# Tuning a nanobody against a BRCT domain-containing protein

The target is a BRCT domain-containing protein from Bacteroidaceae.

Target sequence: MRILGGKGIVITGNFSIEREEIKTFLMKIGGQIKSGITGKVDFVFAGEDCGWSKIQKINDLNQSKKANIRILNEADLNYLIKKYGI

Starting nanobody, numbered sequentially along the chain: QVQLQESGGGLVQAGGSLRLSCKASGIILIDYVTTWYRQAPGKERELVALIFLLGGTRTVDSVKGRFTISRDNVQNTVYLEMNNLKPEDTAVYYCNARGIFTPPNYWGQGTQVTVSS

All structures and binding outcomes here are computed, not measured.

## CDR2 and the hydrophobic contacts

Binder F52, in CDR2, rests against target I71, L72, N73 and D76, while I100, in CDR3, meets target F43 and L72. Is F52->L with I100->Y a gain or a loss for binding?

Result: A predicted loss, so the starting design remains the current lead. The mutant has no reliable modelled placement, leaving no contacts to explain the drop.

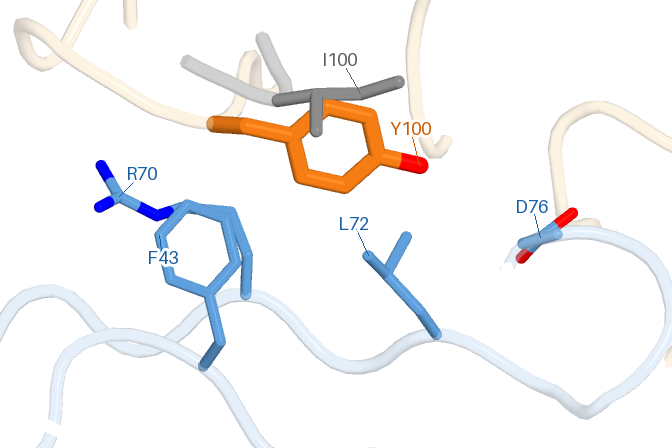
I100->Y overlaid on the earlier pose, with the old side chain gray, the new one orange and target F43, R70, L72 and D76 blue. Only one of the repeated predictions is pictured each time, with dashes for its possible hydrogen bonds; the text goes by what most predictions agree on, which may be fewer bonds.

Should F52->L alone, at that same patch around target L72, go into affinity maturation?

Result: No; it is predicted to undermine binding. The pose is again uncertain, but leucine may cover this surface less well than a broad, flat ring.

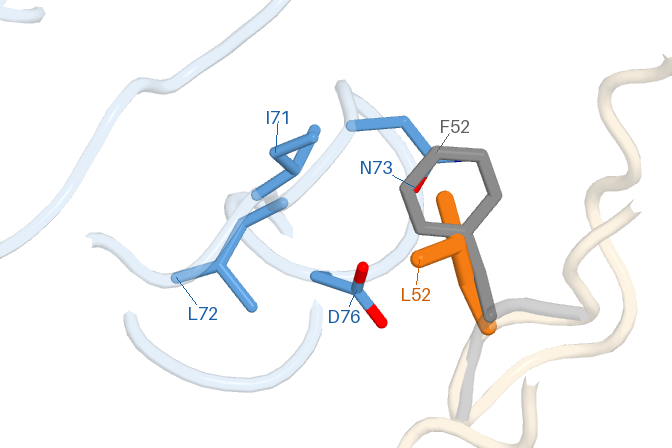
F52->L beside target I71, L72, N73 and D76.

Binder L54, also in CDR2, touches A75 on a target helix. Would you expect L54->M to loosen the hold?

Result: No, the modelled hold tightens greatly, and this mutant becomes the current lead. M54 reaches target A75, D76 and Y79 and adds a backbone hydrogen bond to D76. Its longer, flexible side chain probably follows the helix better. Binder F52 gives up target D76, while binder Y37 and R58 gain packing against target N59 and W52, respectively.

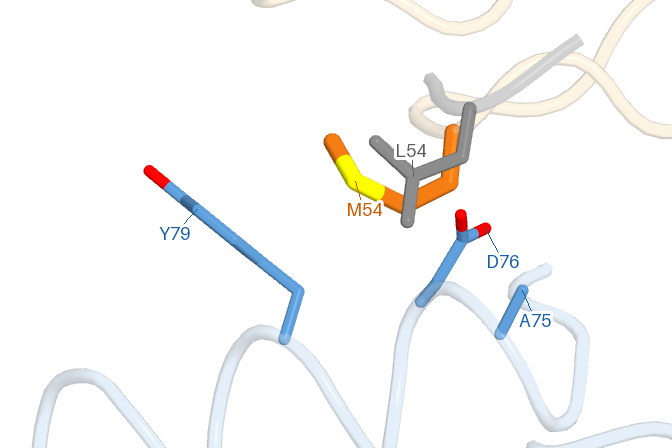
L54->M beside target A75, D76 and Y79.

## CDR3 and the surface around target N68 and R70

In CDR3, R98 lies against target N62 and R70 and hydrogen-bonds to N68, while binder G99 grazes target R70. With R98->K and G99->K, does binding drop?

Result: Yes, predicted binding drops. Binder K99 and T102 gain backbone hydrogen bonds to target R70, but K98 loses target N62 and N68. Lysine keeps the charge yet may lack arginine's reach, though either replacement could be responsible.

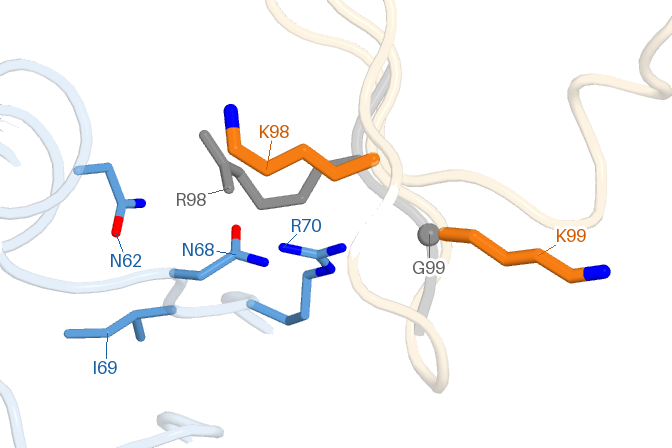
R98->K and G99->K beside target N62, N68, I69 and R70.

Farther along CDR3, P103 and N105 only brush target N68. Would P103->D with N105->Y be a gain or a loss?

Result: A predicted gain, and both join the current lead. D103 forms salt bridges with target K7 and R70 and a backbone hydrogen bond to N68. Y105 settles against target N68, and binder T102 gains a backbone hydrogen bond to target R70. An acid plausibly suits these basic neighbors, but the pair shares the credit.

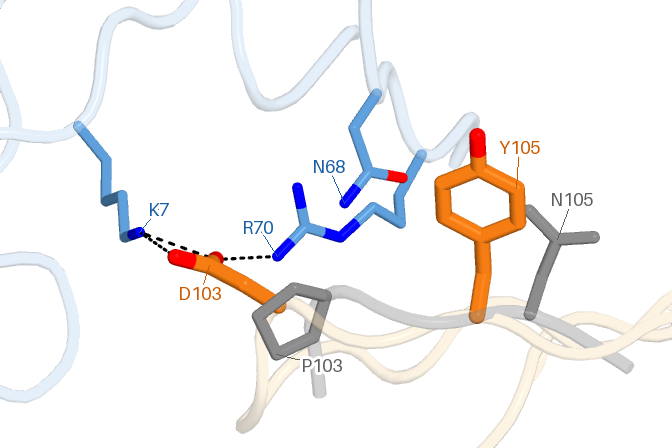
P103->D and N105->Y beside target K7, N68 and R70.

Binder R98 contacts target N62, N68 and R70, and T102 has its backbone bond to target R70. Is R98->Q with T102->S a gain or a loss, in your view?

Result: A large computed loss. S102 preserves the backbone bond, whereas Q98 retains only target R70, suggesting that glutamine cannot span arginine's site. Other contacts shift too, with binder R45 trading its backbone bond to target Q63 for packing.

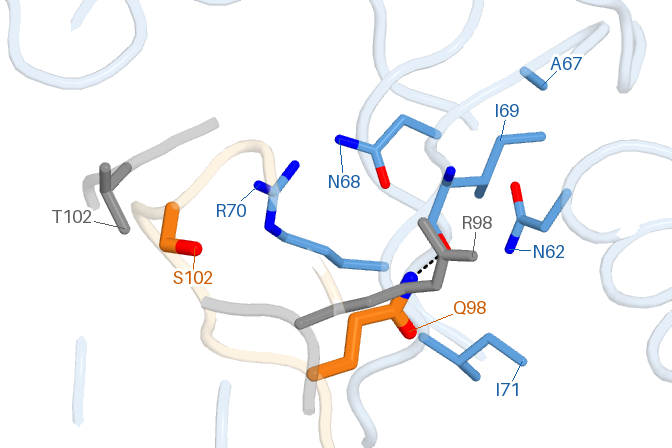
R98->Q and T102->S near target N62, N68 and R70.

Next to R98 and its three partners, binder G99 now makes a backbone hydrogen bond to target R70. Should R98->Q with G99->A be taken forward?

Result: No; predicted binding is far weaker, and no dependable pose emerges. Losing arginine may be enough to explain this, although alanine could also restrict a backbone that needs glycine's freedom.

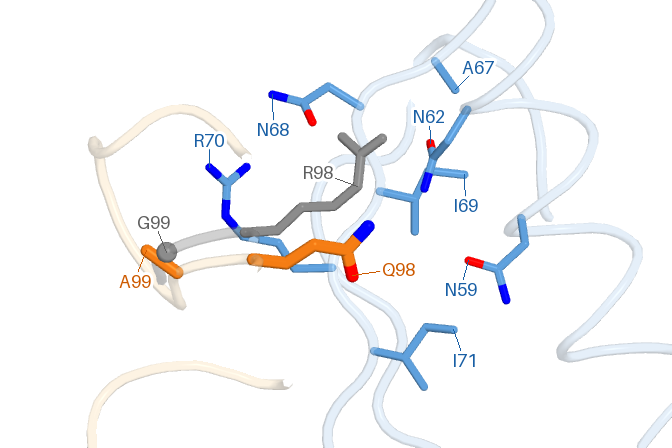
R98->Q and G99->A near target N62, N68 and R70.

Binder V33, in CDR1, skims target I71 and L72. Would you expect V33->I, together with R98->Q opposite target N62, N68 and R70, to loosen the hold?

Result: Yes, the modelled hold loosens sharply. I33 gains packing against target L72 and binder Y105 hydrogen-bonds to target N68, but Q98 keeps only target R70 and binder D103 loses its salt bridges. The disrupted polar network probably outweighs the additions.

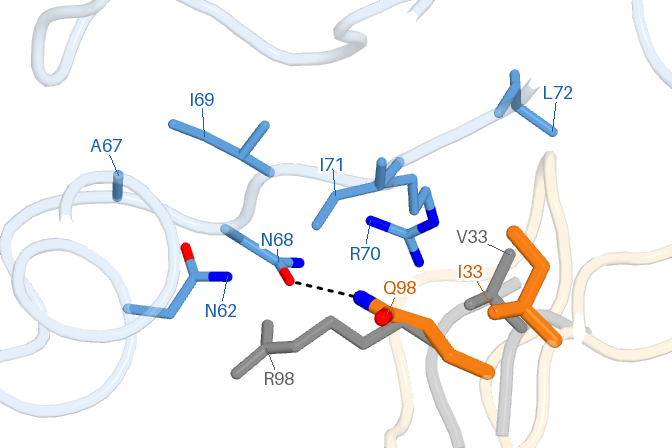
R98->Q and V33->I near target N62, N68, R70, I71 and L72.

Binder Y105 leans on target N68. Does binding drop with the reversion Y105->N?

Result: Yes, computed binding drops. N105 makes no lasting contact, binder D103 loses its salt bridges, and a backbone bond to target R70 moves from binder T102 to I100. Tyrosine therefore contributes in this design, perhaps by positioning the loop.

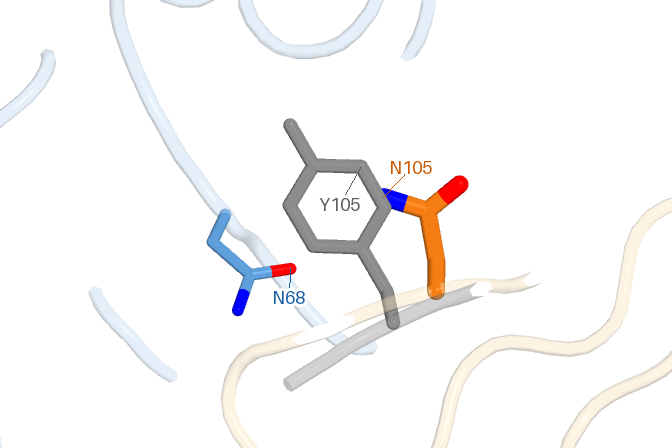
Y105->N beside target N68.

## Across the CDR loops

Binder T59, in CDR2, has only a glancing contact with target W52, while R98 engages target N62, N68 and R70. Would T59->I with R98->L be a gain or a loss?

Result: A large predicted loss. I59 stays peripheral, and L98 touches only target R70. Leucine's side chain cannot hydrogen-bond to target N68, making it the likelier cause.

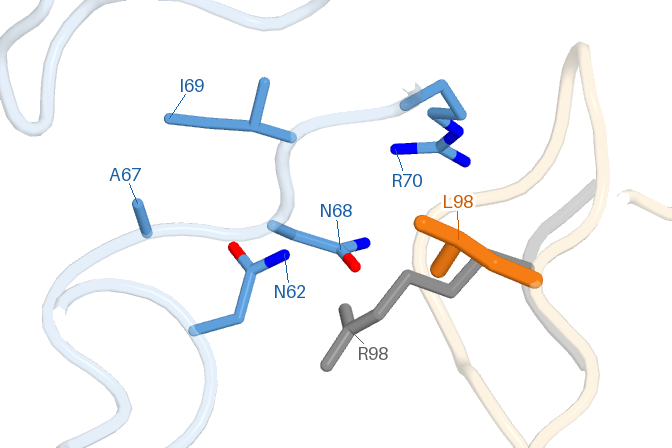
R98->L near target N62, N68 and R70.

Binder F52 covers target I71, L72 and N73, and R98 holds the adjoining patch of target N62, N68 and R70. Is combining F52->L and R98->Q a gain or a loss?

Result: A large computed loss, with no trustworthy pose to inspect. This agrees with the earlier mutants carrying either replacement.

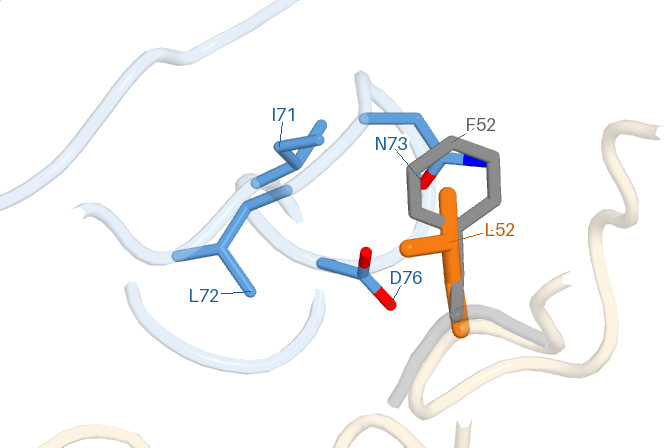
F52->L beside target I71, L72, N73 and D76.

Binder L53, in CDR2, sits against target D76 and Y79, with a backbone hydrogen bond to D76. Binder V33 hardly reaches target I71 and L72. Should V33->I with L53->W go into affinity maturation?

Result: Yes; the pair is predicted to boost binding and enters the current lead. W53 spreads across target D76, Y79 and L80, while I33 makes only faint contacts. The larger ring probably helps by covering more of the helix, though no mutant isolates it. CDR3 also adjusts: F101 gains target F43, I100 exchanges packing against target L72 for a backbone bond to R70, and Y105 eases off target N68.

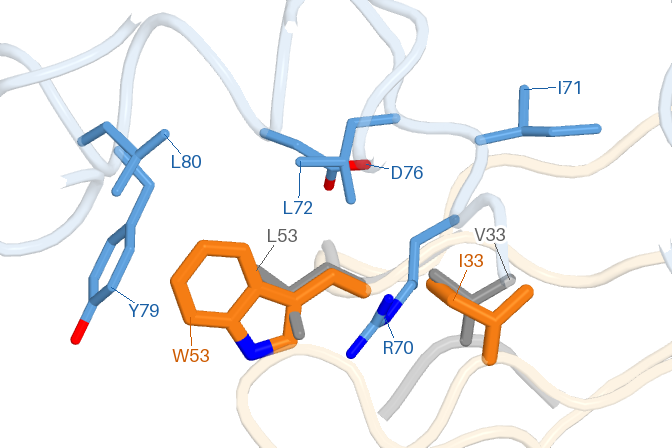
L53->W and V33->I beside target R70, I71, L72, D76, Y79 and L80.

Binder F101, in CDR3, nestles against target I3 and F43, and F52 still covers target I71, L72 and N73. Would you expect F52->L with F101->Y to loosen the hold?

Result: Yes, the predicted hold is far looser, and the placement is unresolved. F52->L is already unfavorable alone. A hydroxyl may also suit the nonpolar patch poorly, but its separate effect is unknown.

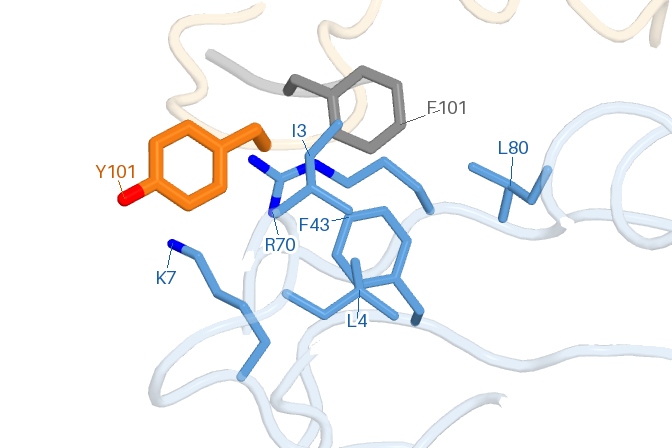
F101->Y overlaid on the earlier pose, near target I3, L4, F43 and L80.

Binder T59 lies at the fringe of target W52. Does binding drop with T59->I alone?

Result: No, predicted binding holds about steady, and the current lead is unchanged. I59 likewise only brushes target W52. This points to R98->L as the source of the earlier loss when the two were paired.

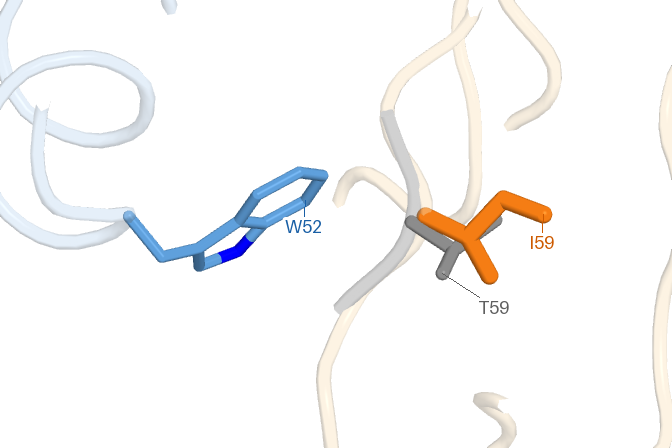
T59->I beside target W52.

Binder I33 lightly touches target R70, I71 and L72, and I100 has a backbone hydrogen bond to target R70. Would I33->L with I100->W be a gain or a loss?

Result: A large predicted loss. Tryptophan may crowd CDR3 away from the target strand, but without a reliable pose neither replacement can be singled out.

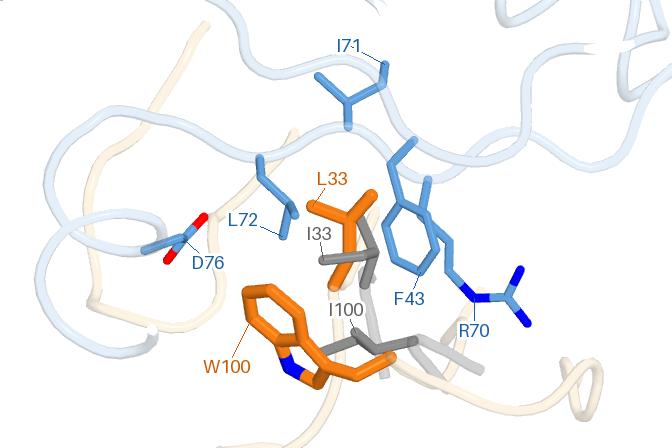
I100->W and I33->L beside target F43, R70, I71, L72 and D76.

Binder F52 lies over target I71, L72 and N73, while Y105 now just grazes target K65 and N68. Is F52->W with Y105->D a gain or a loss?

Result: A large computed loss, and the binding geometry is uncertain. Tryptophan could be too bulky here, or aspartate could unsettle CDR3 by adding negative charge near binder D103.

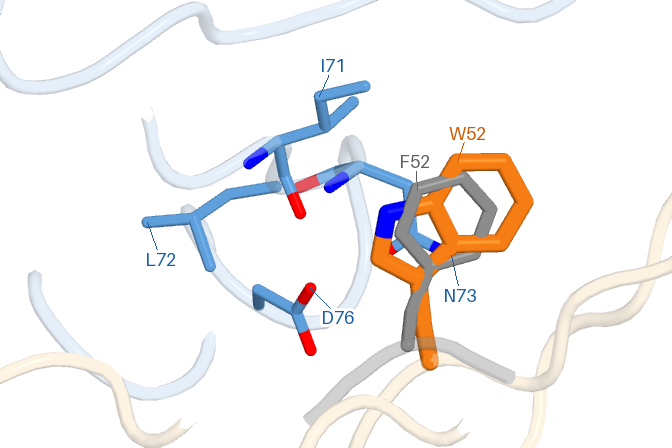
F52->W beside target I71, L72, N73 and D76.

## The whole interface

The best design overall carries V33->I, L53->W, L54->M, P103->D and N105->Y. It is predicted to bind far better than the start, with a confidently modelled interface.

Final sequence: QVQLQESGGGLVQAGGSLRLSCKASGIILIDYITTWYRQAPGKERELVALIFWMGGTRTVDSVKGRFTISRDNVQNTVYLEMNNLKPEDTAVYYCNARGIFTDPYYWGQGTQVTVSS

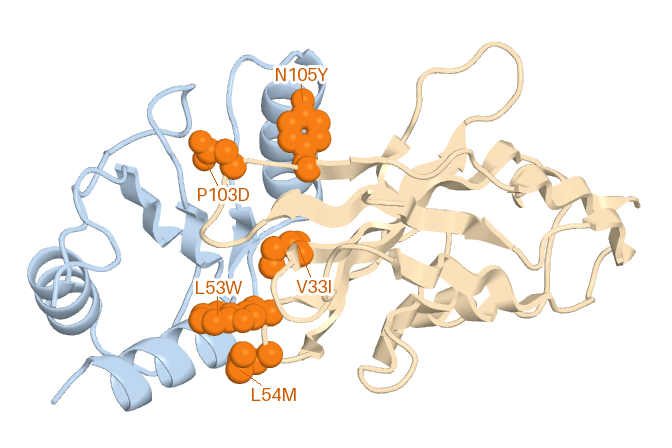
The final complex, with the target pale blue, the binder pale orange and side chains that differ from the start as orange spheres.

What does this target want from a binder? In CDR2, the predictions favor large hydrophobic side chains: M54 and probably W53 along the target helix bearing A75, D76, Y79 and L80, and F52 over target I71, L72 and N73.

In CDR3, they favor the long, hydrogen-bonding R98 against target N62, N68 and R70, and an acidic D103 facing target R70, apparently supported by binder Y105. Binder G99, I100 and T102 supply backbone hydrogen bonds to target R70, while the nonpolar ring of F101 covers target I3 and F43. Binder Y37, L47, R58, V60 and W107 complete the interface around target W52, I55, N59 and Q63, though no mutant tests them.

The predictions argue against leucine at binder position 52 and asparagine at 105. Every mutant that replaces R98, or puts a bulkier aromatic at 52 or 100, also fares worse, so these choices are best avoided, although that evidence comes only from paired replacements.